Tuning an antibody Fv against a STAS protein

The binder covers a mostly helical surface and a neighbouring strand on its target, the sulfate transporter/antisigma-factor antagonist STAS from Pseudomonadota. The helices offer a nonpolar patch bordered by histidines and charged side chains. All structures and outcomes here are computed predictions, untested by experiment.

Target sequence: MTVNQSGSCVTMIFRDNDKIIVQGPVTIDNVVLLTQNGIALFEDQPLTIDLEKVSEVDSTIISMLLEWLRATRKHAHTLQFVNMPSSLISLIQLYGMAELIPLSVSPVIDQGSSLI

Starting Fv sequence: VH: EVQLVESGGGLVQPGGSLRLSCAASGFFFDYFQMNWVRQAPGKGLEWVGEIGDEENGGTTHYAESVKGRFTISRDDSKNSLYLQMNSLKTEDTAVYYCARAPVIVLDPDGSPIEKKPWGQGTTVTVSS VL: DIVMTQTPLSLSVTPGQPASISCKSSQSLLDSNGNTNLNWVLQKPGQSPQRLIYEVSNRLSGVPDRFSGSGSGTDFTLKISRVEAEDVGVYYCMQSLEFMTFGQGTKLEIK

The predicted pose of the binder on its target:
């Protein structure tokens, strides 16, 4: 969880070169705005979204990931999620969404594999 | 990079018509509400109208000063925004900008920045 | 239609002195999420407009902390604690609750 100078918890989404970084909690309170802000960062090129620093999730994050996949497919771009927290992987599996949302795999065998 | 390029401005007589175009690139155009804003010589900014994104049905709204005379349309397959101006008046003389709806995002250091690009504008002169 | 009224329309300030611009809206700018949709925009000479402040008081990246916004309801203020030469331009308040409407603008000059 990233905290500003005032001690507030703030969820951030930003572009760092060819990656989009999500930090902080993703919950019903912020997911709609985060989804829109993510699309505002999308460009006409393949996209990588790094989820390593997502700190808290509920089931609404799945809707965000699905909308991002829909948007990039509509524009004929690939979208890759990397570094998913284990809690998010568990949610995706629990809701039976692994066929729709490519899961990150272990770095030990990840060099030639892609679920997207 | 996000870009907006307006075209179609020119000199026209009062009562005439003109169609402006805005070519968009570098972002998912169909996901954004788009606006036309104008600035008369030596005057302030005046919102002309808006057109919603595809999900919101492309609903248009207009400033009272242009309602009934101007029509905004978009073609998402061509990433293009249009302004059809009819029954032009000398008061419509201005630089016309297309603008994407404002969105505040963060840069890598966490600071809020605005991704609201304005085009460079196209000049419309309504004169006898 | 929401009308935005700015005062003054012109302001001439000695460098280092404070400046204050008032903006009144014809109706409340509070949305259903509890946010007040009042913005301050600066157009420097020869440049495209840029937003300085959103939601009454939040500064965008690169905006010096000498700029501060305040207000509630229908009355809003932009303050510059110490005006510098780079601050010249036209300042607009802008509501973004229903469509987008601008105040008349306040031209800030250095005397």
């Amino acid at each position: 969880m990233t905290v500003n100078q005032s001690g507030s918890c703030v969820t951030m989404i930003f572009r760092d070169n060819d990656k989009i970084i999500v930090q902080g909690p993703v919950t019903i309170d912020n997911v709609v705005l985060l989804t829109q802000n993510g699309i505002a960062l999308f460009e006409d090129q393949p996209l990588t979204i790094d989820l390593e620093k997502v700190s808290e999730v509920d089931s609404t994050i799945i809707s965000m990931l699905l909308e991002w996949l829909r948007a990039t497919r509509k524009h004929a771009h690939t979208l890759q999620f990397v570094n998913m927290p284990s809690s998010l992987i568990s949610l995706i599996q629990l809701y039976g969404m692994a066929e729709l949302i490519p899961l990150s795999v272990s770095p030990v065998i990840d060099q030639g594999s892609s679920l997207i | 990079e996000v870009q907006l390029v307006e075209s179609g401005g020119g000199l026209v007589q009062p009562g005439g018509s003109l169609r402006l175009s805005c070519a968009a690139s570098g972002f998912f155009f169909d996901y954004f509400q788009m606006n036309w804003v104008r600035q008369a010589p030596g005057k302030g900014l005046e919102w002309v109208g808006e057109i919603g994104d595809e999900e919101n049905g492309g609903t248009t709204h207009y400033a009272e000063s242009v309602k009934g005379r101007f029509t905004i349309s978009r073609d998402d397959s061509k990433n293009s925004l249009y302004l059809q101006m009819n029954s032009l008046k000398t008061e419509d003389t201005a630089v016309y900008y297309c603008a994407r709806a404002p969105v505040i995002v963060l840069d890598p250091d966490g600071s809020p920045i605005e991704k609201k690009p304005w085009g460079q504008g196209t000049t419309v002169t309504v004169s006898s | 239609d929401i009308v935005m009224t700015q005062t003054p329309l012109s302001l001439s300030v000695t460098p280092g002195q404070p400046a204050s611009i008032s903006c009144k809206s014809s109706q409340s700018l509070l949305d259903s999420n509890g946010n007040t949709n009042l913005n301050w925009v600066l157009q420097k000479p020869g440049q495209s407009p840029q937003r300085l402040i959103y939601e009454v008081s939040n500064r965008l990246s690169g905006v010096p902390d000498r700029f501060s916004g305040s207000g509630s309801g229908t009355d809003f203020t932009l303050k510059i604690s110490r005006v510098e030469a780079e601050d010249v331009g036209v300042y607009y308040c802008m509501q973004s609750l229903e469509f987008m409407t601008f105040g008349q603008g306040t031209k800030l000059e250095i005397k």

Numbering is sequential along each chain. Binder residues are marked heavy or light, and unmarked residues belong to the target. At the start, heavy F28 lies against I39, F42, A71, T72, H75 and H77, with heavy Y31 and heavy F32 alongside. Heavy D30 and heavy E54 form salt bridges with K74, while CDR-H3 stretches from A40 and L41 to M12 and F14. Each variant is made from the running best and compared with it.

1. Does predicted binding rise after heavy L106->S? Result: Yes, it rises. In CDR-H3, the leucine rests against M12, whereas the small, polar serine only grazes M12, I13, F14 and R15. The packing on M12 seems dispensable, although these faint contacts do not explain the gain. The variant becomes the running best.

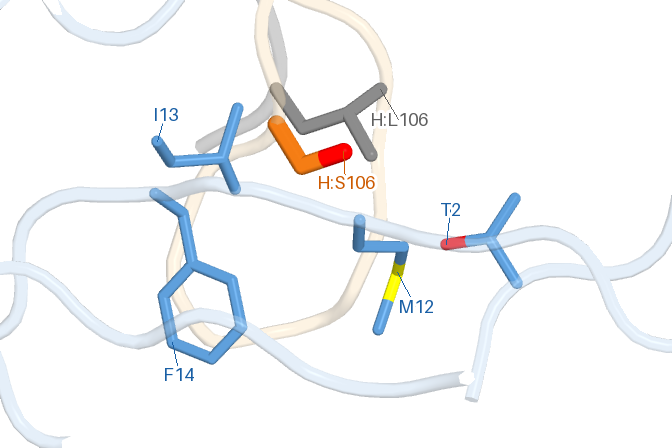
Heavy L106->S beside T2, M12, I13 and F14, with the old side chain in gray, the new one in orange and target residues in blue. Dashes in these pictures mark polar contacts in a single prediction; some don't hold up in repeat predictions, and the text doesn't count them.

2. Is heavy G26->L with heavy Y31->H expected to enhance or reduce affinity? Result: Expected to reduce it greatly. Before these CDR-H1 mutations, heavy G26 skims E43 and heavy Y31 covers I39 and A71. Afterwards the binder cannot be placed reliably, so its new contacts are unknown. A smaller, more polar ring may suit that nonpolar patch poorly, but this variant cannot separate the two mutations. Neither is kept.

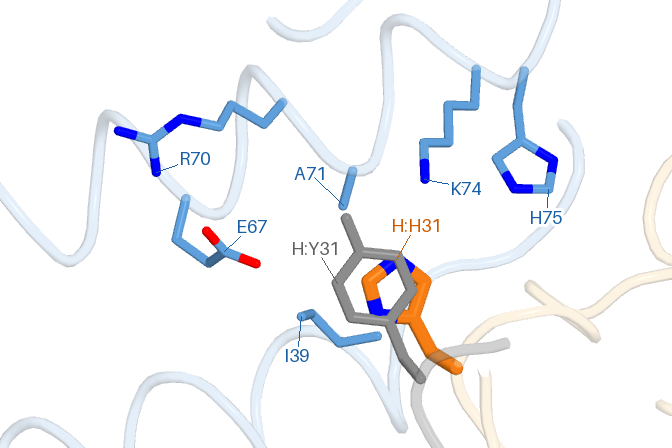
Heavy Y31->H with I39, E67, R70, A71, K74 and H75.

3. Up, down or flat: how does heavy G26->L alone affect predicted binding? Result: Down. The glycine lightly touches E43, and the leucine adds only a glancing contact with F42. Heavy S106 gains a backbone hydrogen bond with I13, yet the variant still loses. Glycine may allow a loop shape that leucine strains. The drop is smaller than in variant 2, suggesting that heavy Y31->H adds harm there. The running best stands.

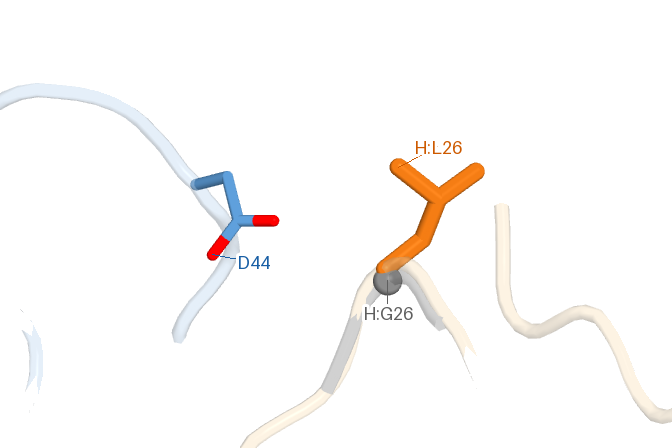
Heavy G26->L near D44.

4. Is heavy S106->W predicted to hurt or help binding? Result: Neither. The large tryptophan restores packing against M12, which serine only brushes, while neighbouring heavy V105 loses its contact with N37. The two changes may offset each other. Since tryptophan does about as well as serine, size alone cannot explain variant 1. Serine stays.

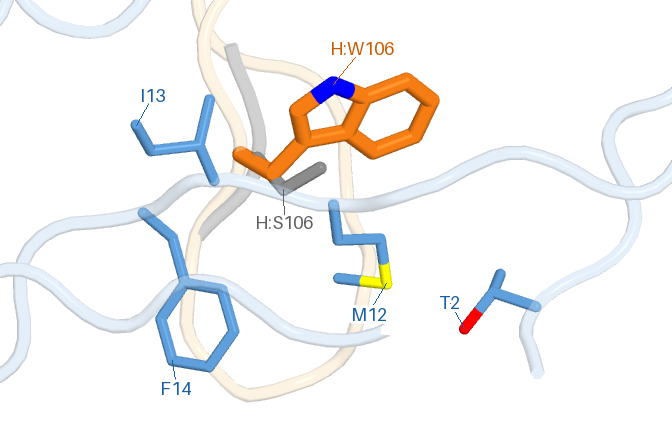
Heavy S106->W with T2, M12, I13 and F14.

5. For heavy F28->Y, in which direction does modelled binding move, if at all? Result: Upward, it improves. Tyrosine keeps the ring's contacts with I39, F42, A71, T72, H75 and H77, and adds a hydrogen bond to H77. A ring tipped with a hydroxyl plausibly suits a nonpolar patch edged by histidine. Elsewhere, heavy Y31 and heavy I104 gain hydrogen bonds from their backbones to Q36 and N37 respectively, and heavy F32 settles against Q36. The mutation is carried forward.

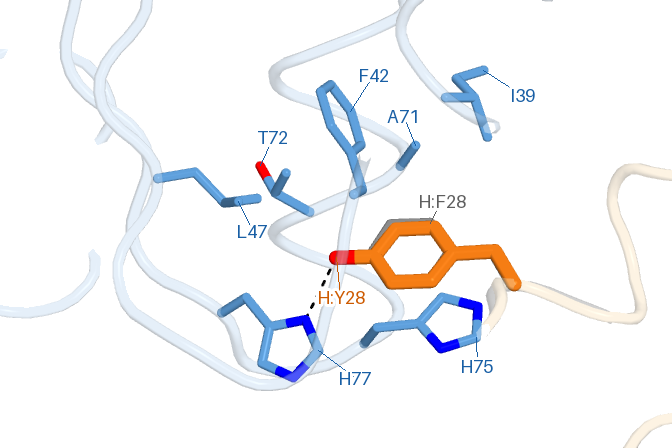
Heavy F28->Y among I39, F42, L47, A71, T72, H75 and H77.

6. Does predicted binding rise after heavy F32->L with heavy I104->V? Result: Yes, it rises. In CDR-H1, the phenylalanine spans Q36, I39 and A40, while leucine keeps only A40. In CDR-H3, the backbone hydrogen bond to N37 goes, and valine just reaches L41. The binder shifts: heavy Y31 meets K74, heavy V105 meets R15, and heavy R100 hydrogen-bonds to the backbone of A40. Heavy Y31 loses its bond to Q36, heavy E54 its salt bridge with K74, and heavy V103 its packing on N37. Smaller nonpolar side chains may permit a better seating, but neither mutation can take the credit alone. Both are kept.

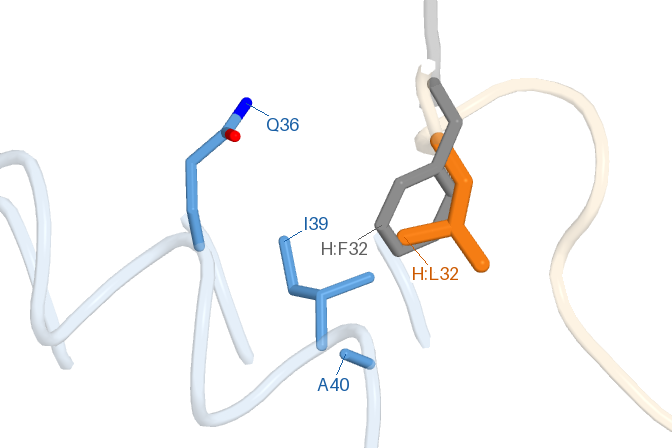
Heavy F32->L beside Q36, I39 and A40.

7. Is light N33->D expected to enhance or reduce affinity? Result: Expected to reduce it sharply. This CDR-L1 asparagine lies against the target's T11 and L33 and makes a backbone-to-backbone hydrogen bond with T11. Aspartate retains only the L33 contact, and heavy R100 loses its bond to A40. The two side chains are similar in shape, so the likely cause is the added charge or the missing amide donor. The mutation is dropped.

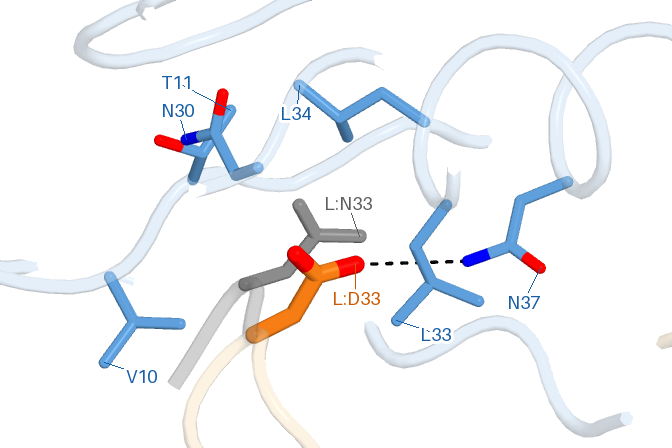
Light N33->D with the target's V10, T11, N30, L33, L34 and N37.

8. Up, down or flat: how does light S32->L affect predicted binding? Result: Far down. The CDR-L1 serine sits against N30, but leucine finds no lasting contact, and the binder moves. Heavy V105 trades R15 for L41, and heavy P108 gains F14 and D16. Hydrogen bonds vanish between heavy R100 and A40, and between heavy S106 and R15. Leucine may be too bulky or too nonpolar for the spot beside N30. The running best is unchanged.

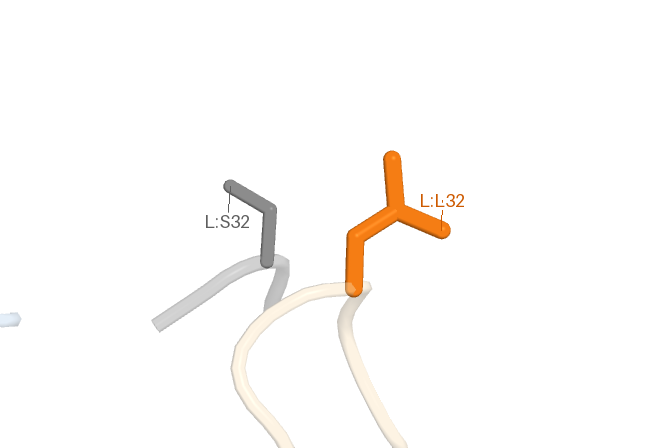
Light S32->L, with the old binder laid onto the new pose and no target residue near enough to draw.

9. Is heavy P108->N predicted to hurt or help binding? Result: Neither. The CDR-H3 proline scarcely reaches N17, while asparagine forms a hydrogen bond with it. Such a bond may gain little because both amides could otherwise bond to water. Proline remains in the running best.

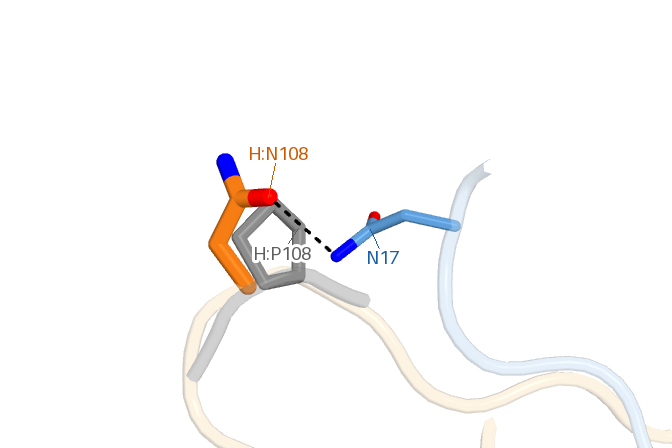
Heavy P108->N next to N17.

10. For heavy E55->D with light S32->L, in which direction does modelled binding move, if at all? Result: Downward, it deteriorates greatly. In CDR-H2, either acid sits near the similarly charged E67. The light-chain leucine again loses the N30 contact, and the binder shifts. Heavy R100 releases A40, heavy V105 moves from R15 to L41, heavy S106 moves from D16 to F14, and heavy P108 meets D16. The resemblance to variant 8 points to light S32->L as the main cause. Neither mutation is kept.

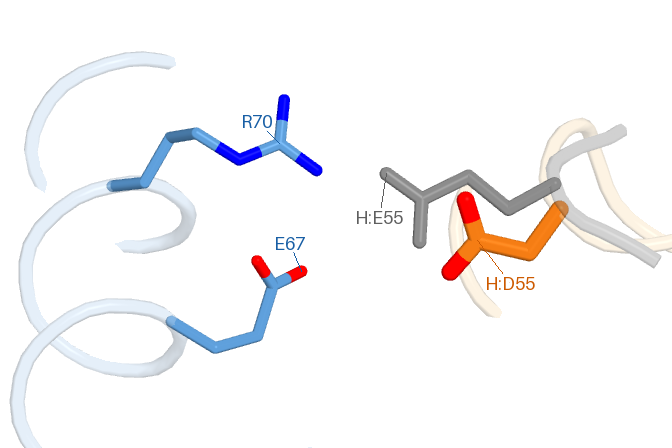
Heavy E55->D with E67 and R70.

11. Does predicted binding rise after heavy Y31->K with heavy L32->F? Result: No, it falls steeply. Lysine keeps the tyrosine's contacts with I39 and A71 but not K74, while phenylalanine, like leucine, rests on A40. As the binder shifts, heavy Y28 loses I39, heavy D30 its salt bridge with K74, and heavy R100 its bond to A40. A salt bridge from heavy E54 to K74 and CDR-H3 packing on L41 and F14 do not compensate. A positive charge near K74 may be unfavorable, but the variant also undoes part of variant 6, so the blame is uncertain. Both mutations are discarded.

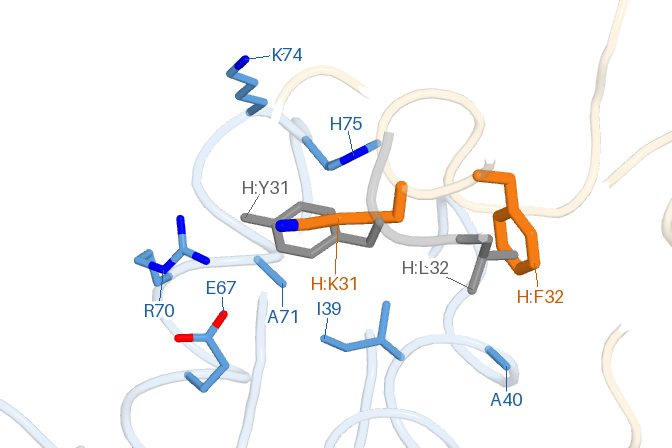
Heavy Y31->K and heavy L32->F with I39, A40, E67, R70, A71, K74 and H75.

12. Is heavy E55->D alone expected to enhance or reduce affinity? Result: Expected to do neither. Shortening the side chain leaves a negative charge close to E67, so any repulsion probably persists. This supports blaming the light-chain mutation in variant 10. The running best stays as it is.

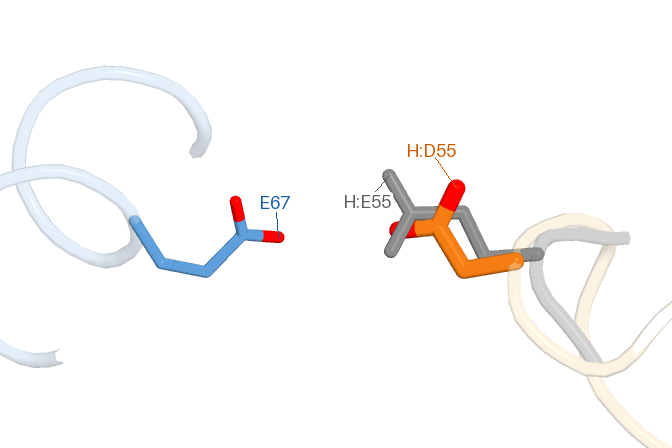
Heavy E55->D beside E67.

13. Up, down or flat: how does light D31->I affect predicted binding? Result: Down, by a wide margin. The CDR-L1 aspartate lies against the target's L33. Isoleucine, though nonpolar like that partner, holds no consistent contact. The binder shifts, light N33 loses both its backbone bond with T11 and its packing on L33, and heavy E55 moves away from E67. The aspartate may help shape the loop in a way that a branched, nonpolar residue cannot. It is retained.

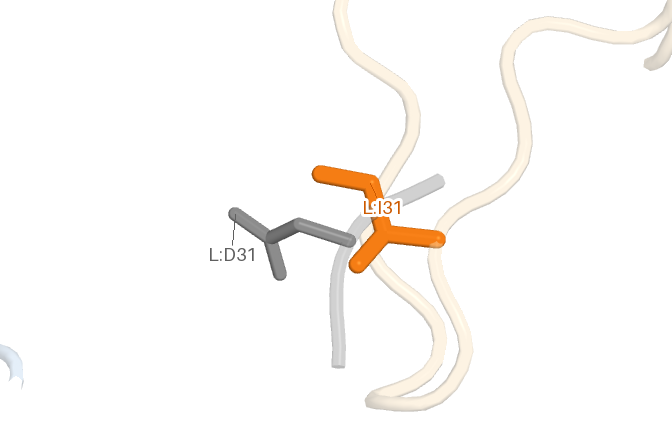
Light D31->I, with the old binder overlaid on the new pose and no target residue within drawing range.

14. Are heavy E55->D, heavy A101->K, heavy P108->N and light N37->D together predicted to hurt or help binding? Result: They help. Heavy D55 remains near E67 but now forms a salt bridge with R70, and heavy N108 again hydrogen-bonds to N17. In CDR-H3, heavy K101 brushes the target's N37, where alanine has no stable contact. Light position 37, in CDR-L1, has none before or after. The mutations at heavy 55 and heavy 108 are each neutral alone, so the gain may come from the other two or from the combination. All four are kept.

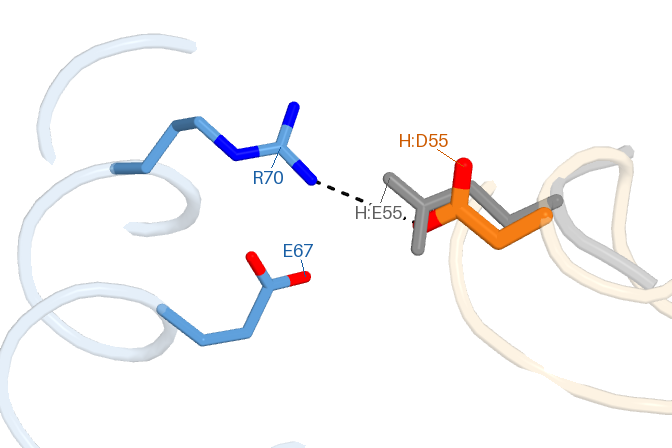
Heavy E55->D near E67 and R70.

Variant 14 is the overall best, with a confidently modelled interface and far better predicted binding than the start. Its heavy chain carries F28->Y, F32->L, E55->D, A101->K, I104->V, L106->S and P108->N, and its light chain carries N37->D.

Final Fv sequence: VH: EVQLVESGGGLVQPGGSLRLSCAASGFYFDYLQMNWVRQAPGKGLEWVGEIGDEDNGGTTHYAESVKGRFTISRDDSKNSLYLQMNSLKTEDTAVYYCARKPVVVSDNDGSPIEKKPWGQGTTVTVSS VL: DIVMTQTPLSLSVTPGQPASISCKSSQSLLDSNGNTDLNWVLQKPGQSPQRLIYEVSNRLSGVPDRFSGSGSGTDFTLKISRVEAEDVGVYYCMQSLEFMTFGQGTKLEIK

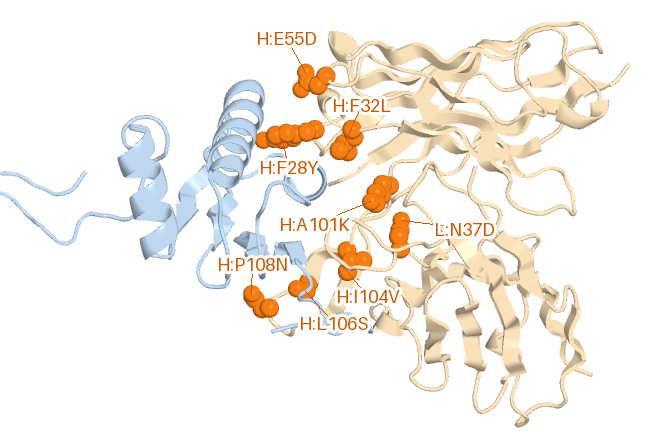
The whole final complex, with the target in pale blue, the binder in pale orange and side chains that differ from the start as orange spheres.

On this target's helices, the predictions favor tyrosines at heavy 28 and heavy 31, which cover I39 and A71, the first also bonding to H77. Modest nonpolar side chains at heavy 32 and heavy 103 rest on A40. Opposite charges line the edge: heavy D30 with K74, heavy D55 with R70, and heavy K115 with E43. Along the strand, backbone hydrogen bonds join heavy S106 to R15 and N17, and light N33 to T11.

In CDR-L1, the predictions favor keeping the small polar run of light D31, light S32 and light N33. They argue against bulky aliphatic residues at the first two and an acid at the third. They also disfavor leucine at heavy 26 and, less certainly, histidine or lysine at heavy 31.